Designing a minibinder against an archaeal ArsR protein

The binder covers a surface of the archaeal regulatory protein ArsR made of helices and neighboring strands, where aromatic and aliphatic side chains lie among lysines and arginines. All structures and binding effects here are computed rather than measured, and they may be mistaken.

The target sequence: MENASLDKIVRILTDNYAIKILAATNKEEKSAIQLSQELEVPIAACYRRLHMLEKAGLIDAYEKITPKGKKMRYYMSKIKRAHIKIEDNTLIVELLFSNGNKKKYNGKIVAG

The starting minibinder, 84 residues long: HLSDKEINKYVRELKKELKSLKGSEEKKDAAKIFLNFLEDMQYIDGDFDLDKIARDFMRDNNKNPGEILKGLKIYQKVMKAFNQ

Computed backbone of the complex, before any changes:
Amino acid sequence: MENASLDKIVRILTDNYAIKILAATNKEEKSAIQLSQELEVPIAACYRRLHMLEKAGLIDAYEKITPKGKKMRYYMSKIKRAHIKIEDNTLIVELLFSNGNKKKYNGKIVAG
Amino acid sequence: HLSDKEINKYVRELKKELKSLKGSEEKKDAAKIFLNFLEDMQYIDGDFDLDKIARDFMRDNNKNPGEILKGLKIYQKVMKAFNQ
């Protein structure tokens, strides 16, 4: 249970596109199209990572209404700080969320 | 190519299909990702090369939504409309 959550969070935080998206949305909300263009991430890969991040609770999605009454989807990282540490044979991930909440994942590293 | 009304129609159809969609978590995720894409397209002012975007969507890395969704009727309908 804990190891499954650890594996998931580590996979996300070591994904190059996911990290770029989190960094780019840390202080400013952006649409998927903006992120794809600015970060040079293929559009489909961008949408896949945004969905993955949203499911994991690491990014918020907002629908904002334009002056013409249209809805547009924007994303903002929920993570203020993330630390990945290896101490002895233990992998530790610590997340500090923008709302002040903290989450910590640990697990023994099996060789590999 | 497609008007806002046409895209909105496809969004509604996809939402209906998603509510009753059976299958793997992967297929459900792919359908949701496609929905997010379509919703954005109906509200974005600007020129997009939709054919290129659709091709990229279908060719993205190991688990791209286009490959997973190929058999889904609404996806085929939308891509056919975009490619005319």

The binder makes contact mainly through its second and third helices. Each design is built from the best one so far, the parent, and compared with it.

The first design combines Glu25 to Leu with Phe37 to Met, and its predicted affinity stands far below the parent's. Both sit in the second helix, where Glu25 grazes the target's Lys55 and Phe37 rests against its Tyr47. The variant has no reliable modelled position on the target. Losing the aromatic pairing may matter, but the two substitutions cannot be separated.

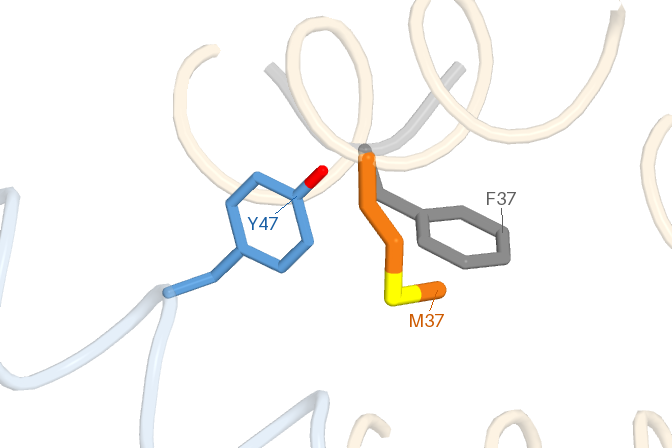
Phe37 to Met beside the target's Tyr47, with the old side chain gray, the new one orange and target residues blue. The close-ups each come from a single predicted structure, whose polar contacts are dashed; the text goes by what most predictions agree on, which may be fewer bonds.

Changing the binder's Ile33 to Gln looks like a step backward in the prediction. From the second helix, isoleucine lies against the target's Tyr47, Arg48 and His51. Glutamine keeps the last two but loses Tyr47, suggesting that a branched, nonpolar side chain fits this spot better.

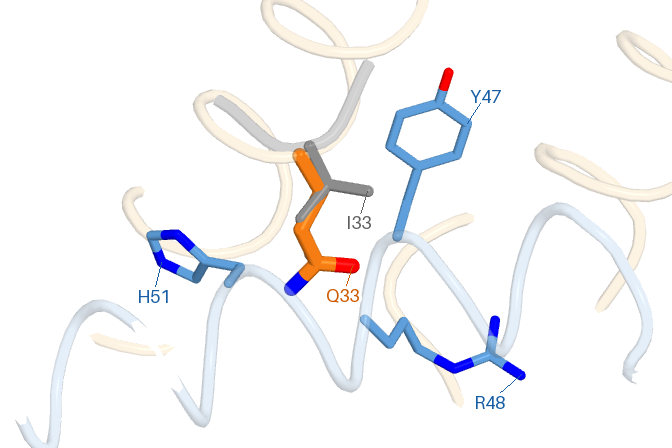
Ile33 to Gln with the target's Tyr47, Arg48 and His51.

If the binder acquires Asp40 to Asn, the complex is expected to be much less stable. This second-helix aspartate touches the target's Tyr47 and hydrogen bonds to it, while the variant finds no dependable binding position. Asparagine is nearly the same shape, so the charge, or having two oxygens that accept hydrogen bonds, probably matters.

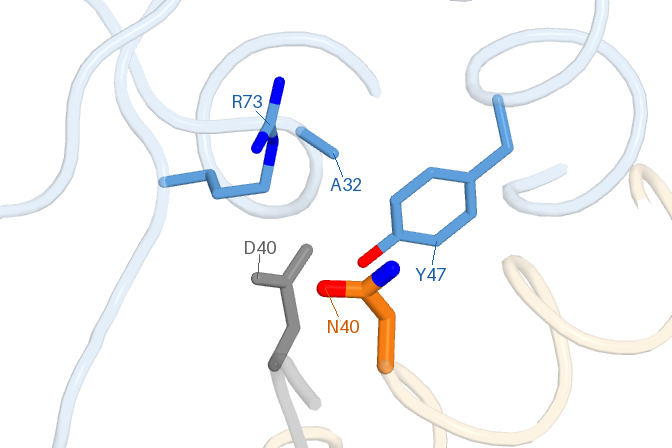
Asp40 to Asn with the target's Ala32, Tyr47 and Arg73.

With Leu35 to Glu included, the binder is predicted to underperform the parent badly. Leu35, also in the second helix, has no consistent target contact, yet the variant cannot be placed with confidence. The contacts do not explain this, though a charge here might disturb the binder's own fold.

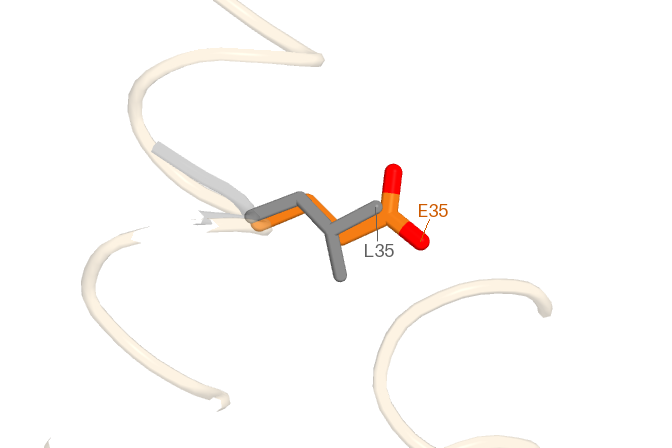
Leu35 to Glu, with no target residue close enough to be drawn.

For Ile44 to Ala together with Ala54 to Phe, the computation gives tighter binding. In the loop after the second helix, Ile44 leans on the target's Ile33, whereas alanine only brushes its Met72. The binder's Met41 now meets the target's Ile33 instead. Position 54, in the third helix, makes no lasting target contact with either side chain. The binder may be repacking, but neither substitution can take the credit alone. This design becomes the parent.

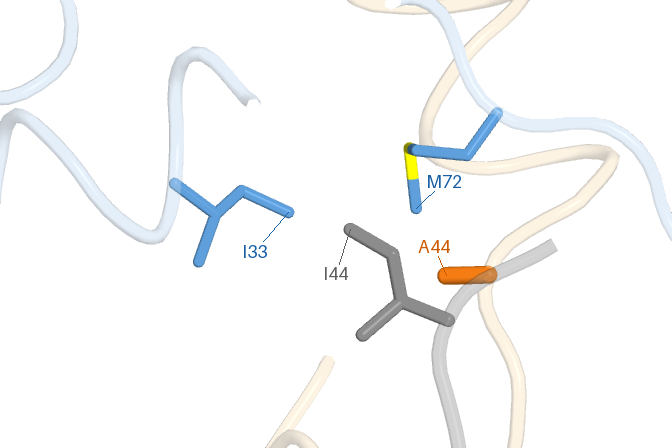
Ile44 to Ala with the target's Ile33 and Met72.

Under Phe37 to Trp, predicted binding is impaired. Tryptophan still lies against the target's Tyr47, and the binder's Asp47 gains a salt bridge to the target's Lys68, so the contacts give no clear cause. Perhaps phenylalanine's size and shape fit better than a larger ring or the earlier flexible methionine.

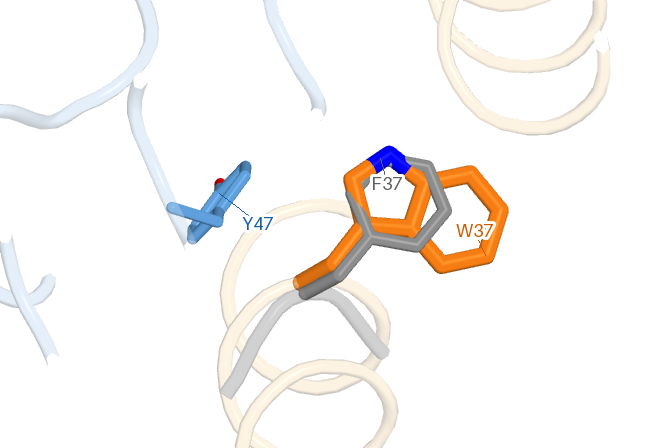
Phe37 to Trp with the target's Tyr47.

After Tyr43 to Ser and Phe48 to Pro, modelled affinity falls well short of the parent's. Tyr43, in the second helix, touches the target's Lys71, and Phe48, in the following loop, covers the target's Ile33. No convincing complex emerges. Two rings are removed and proline constrains the backbone, so the cause is ambiguous.

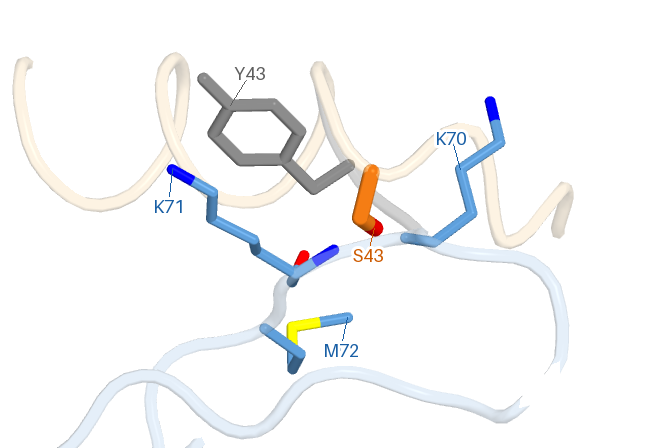
Tyr43 to Ser, laid onto the parent's pose, with the target's Lys70, Lys71 and Met72.

The design with Asp40 to Gln and Asp56 to Tyr looks, in the model, like a big step backward. In this parent, Asp40 contacts the target's Tyr47 and Met72 and hydrogen bonds to both Tyr47 and the backbone of Arg73. Asp56, in the third helix, just reaches the target's Ile43. The variant has no settled placement, echoing the earlier amide at position 40, although Tyr56 could also contribute.

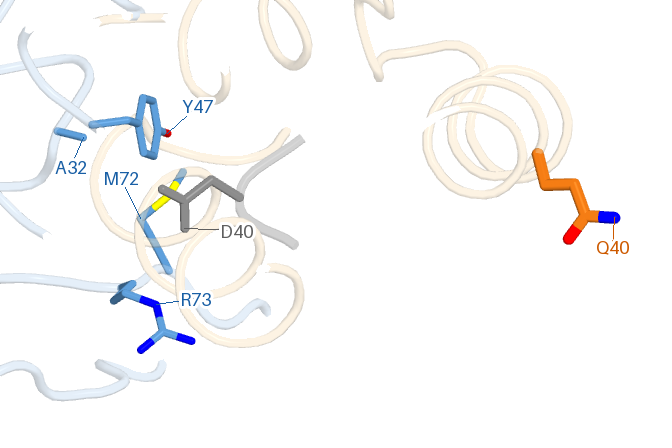
Asp40 to Gln, laid onto the parent's pose, with the target's Ala32, Tyr47, Met72 and Arg73.

Given Glu25 to Asp, the complex should be about as stable as before, by prediction. Glu25 forms a salt bridge with the target's Lys55 in this parent, and the shorter aspartate loses it. That bridge seems to add little.

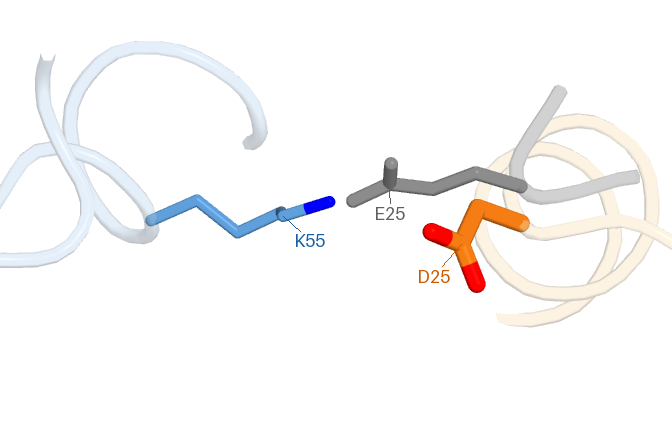
Glu25 to Asp with the target's Lys55.

Carrying Asn61 to Gln, the binder is expected to track the parent closely. Either amide at this third-helix position only skims the target's Ala44 and Arg48. The binder's Asp60 picks up a salt bridge to Arg48, with no evident benefit.

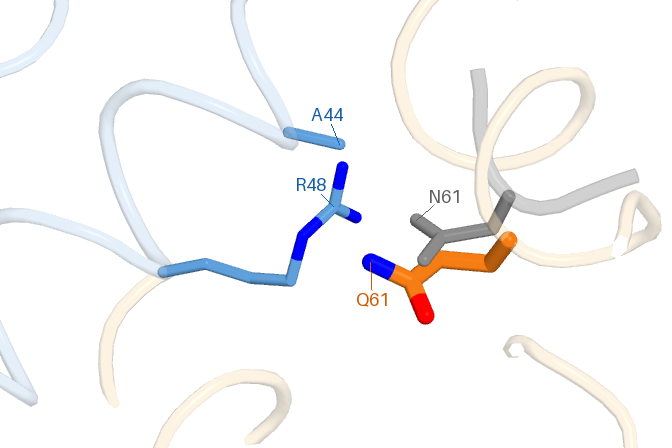
Asn61 to Gln with the target's Ala44 and Arg48.

For Glu25 to Arg, computed binding is essentially unaltered. The salt bridge with the target's Lys55 gives way to two positive charges near each other, while the binder's Asn61 gains a hydrogen bond to the target's Arg48. Tolerance of a charge reversal suggests that position 25 is peripheral.

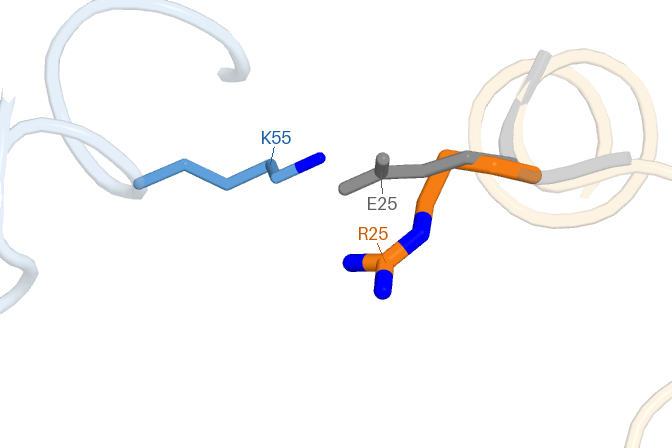
Glu25 to Arg with the target's Lys55.

Under Asp60 to Asn, predicted binding is preserved. The third-helix aspartate sits against the target's Ala44, and asparagine lightly touches Pro42 and Ala44. The same swap that is so costly at position 40 passes here, plausibly because Asp60 makes no hydrogen bond to the target in the parent.

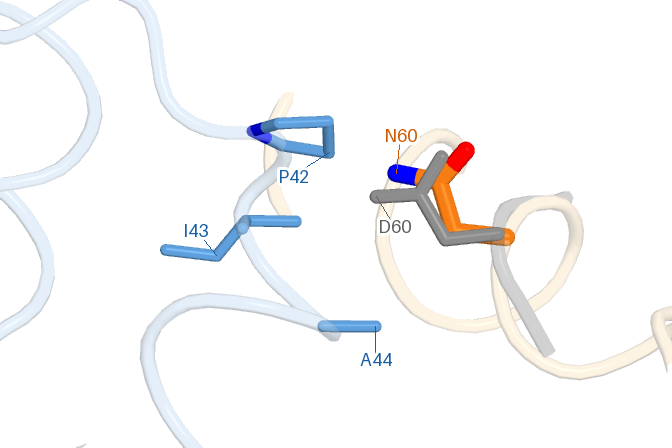
Asp60 to Asn with the target's Pro42, Ile43 and Ala44.

After Asp29 to Ser, modelled affinity stands level with the parent's. In the second helix, Asp29 touches and hydrogen bonds to the target's His51 and forms a salt bridge with Lys55. Serine keeps the His51 contacts and hydrogen bonds to Lys55. The binder's Glu25 loses its own bridge to Lys55, while its Asn61 gains a hydrogen bond to the target's Arg48. A small polar group appears to suffice.

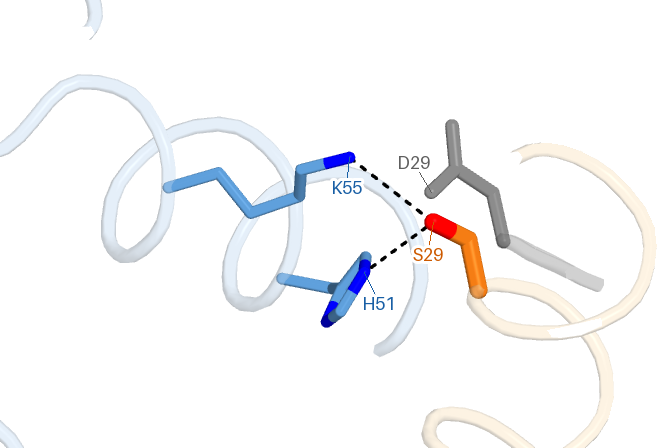
Asp29 to Ser with the target's His51 and Lys55.

Asn61 to Phe looks like an improvement in the prediction. The ring merely grazes the target's Ala44 and gives up the faint contact with Arg48, but the backbone of the binder's Asn64 now hydrogen bonds to that arginine. Meanwhile, the binder's Met41 and Asp60 stop resting on the target's Ile33 and Ala44, and its Lys32 comes near the like-charged target Arg73. The ring may reseat the binder in a way glutamine does not, since its own contacts hardly explain the gain. This is the new parent.

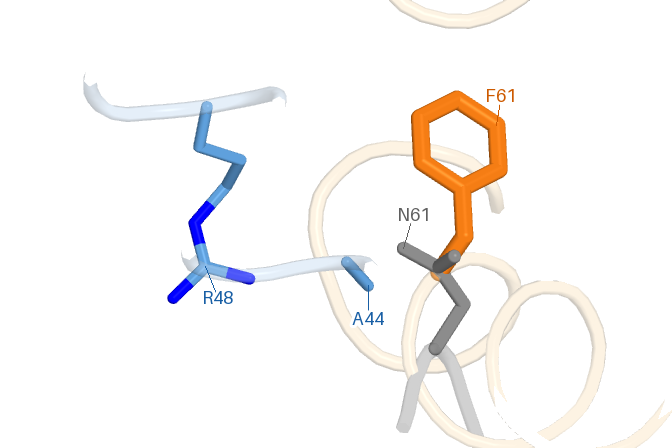
Asn61 to Phe with the target's Ala44 and Arg48.

If the binder takes on Tyr43 to Asp, the modelled complex is about as stable as before. Both side chains lie along the target's Lys70 and Lys71, so the ring seems dispensable, at least when an acid replaces it. This hints that Phe48 to Pro drove the earlier paired loss, though serine is never tested alone.

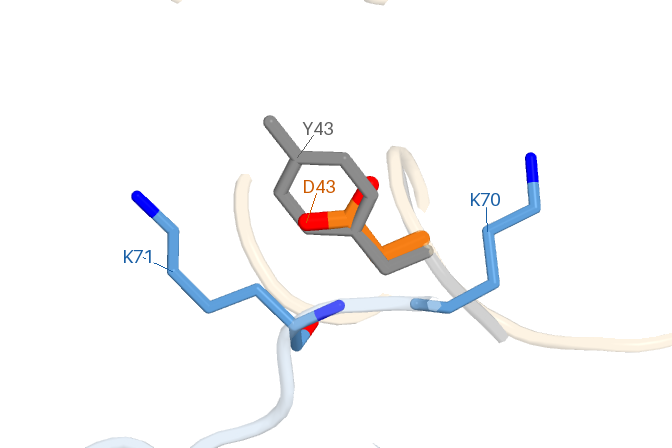
Tyr43 to Asp with the target's Lys70 and Lys71.

With Phe48 to Asp, the binder is predicted to fall far behind the parent. The loop phenylalanine covers the target's Ile33 and Gln37, and the variant has no trustworthy position on the target. A small, charged side chain is probably a poor partner for isoleucine, and the proline result also fits a need for nonpolar bulk.

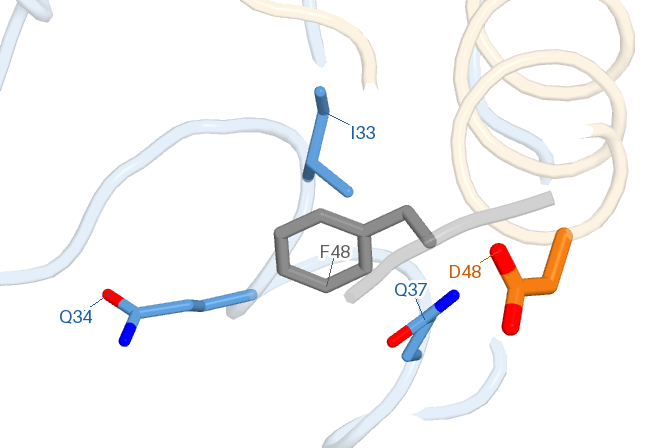
Phe48 to Asp, laid onto the parent's pose, with the target's Ile33, Gln34 and Gln37.

The best design overall carries Ile44 to Ala, Ala54 to Phe and Asn61 to Phe. It is predicted to bind far better than the starting binder, with a confidently modelled interface.

Its sequence: HLSDKEINKYVRELKKELKSLKGSEEKKDAAKIFLNFLEDMQYADGDFDLDKIFRDFMRDFNKNPGEILKGLKIYQKVMKAFNQ

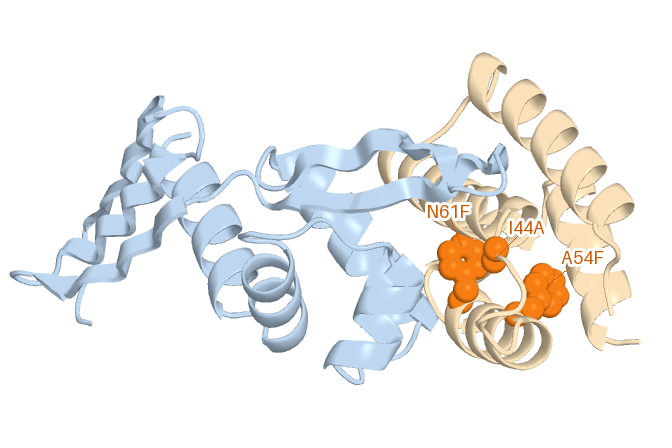
The final complex, with the target pale blue, the binder pale orange and the side chains that differ from the start as orange spheres.

The predictions favor a binder that surrounds the target's Tyr47, with a branched nonpolar isoleucine at binder position 33, phenylalanine at 37 and a hydrogen-bonding aspartate at 40. They also favor a large nonpolar side chain at 48, over the target's Ile33. The binder's Ile53 and Phe57 add further nonpolar contact, though neither is varied. Phe61 and the pairing of Ala44 with Phe54 appear to help indirectly.

Binder positions 25, 29, 43 and 60 tolerate the polar or charged single substitutions tried, and salt bridges to the target's Lys55 seem optional. The modelling argues against an amide at 40, glutamine at 33, tryptophan at 37, and an acid at either 48 or 35, even though the last has no steady contact with the target.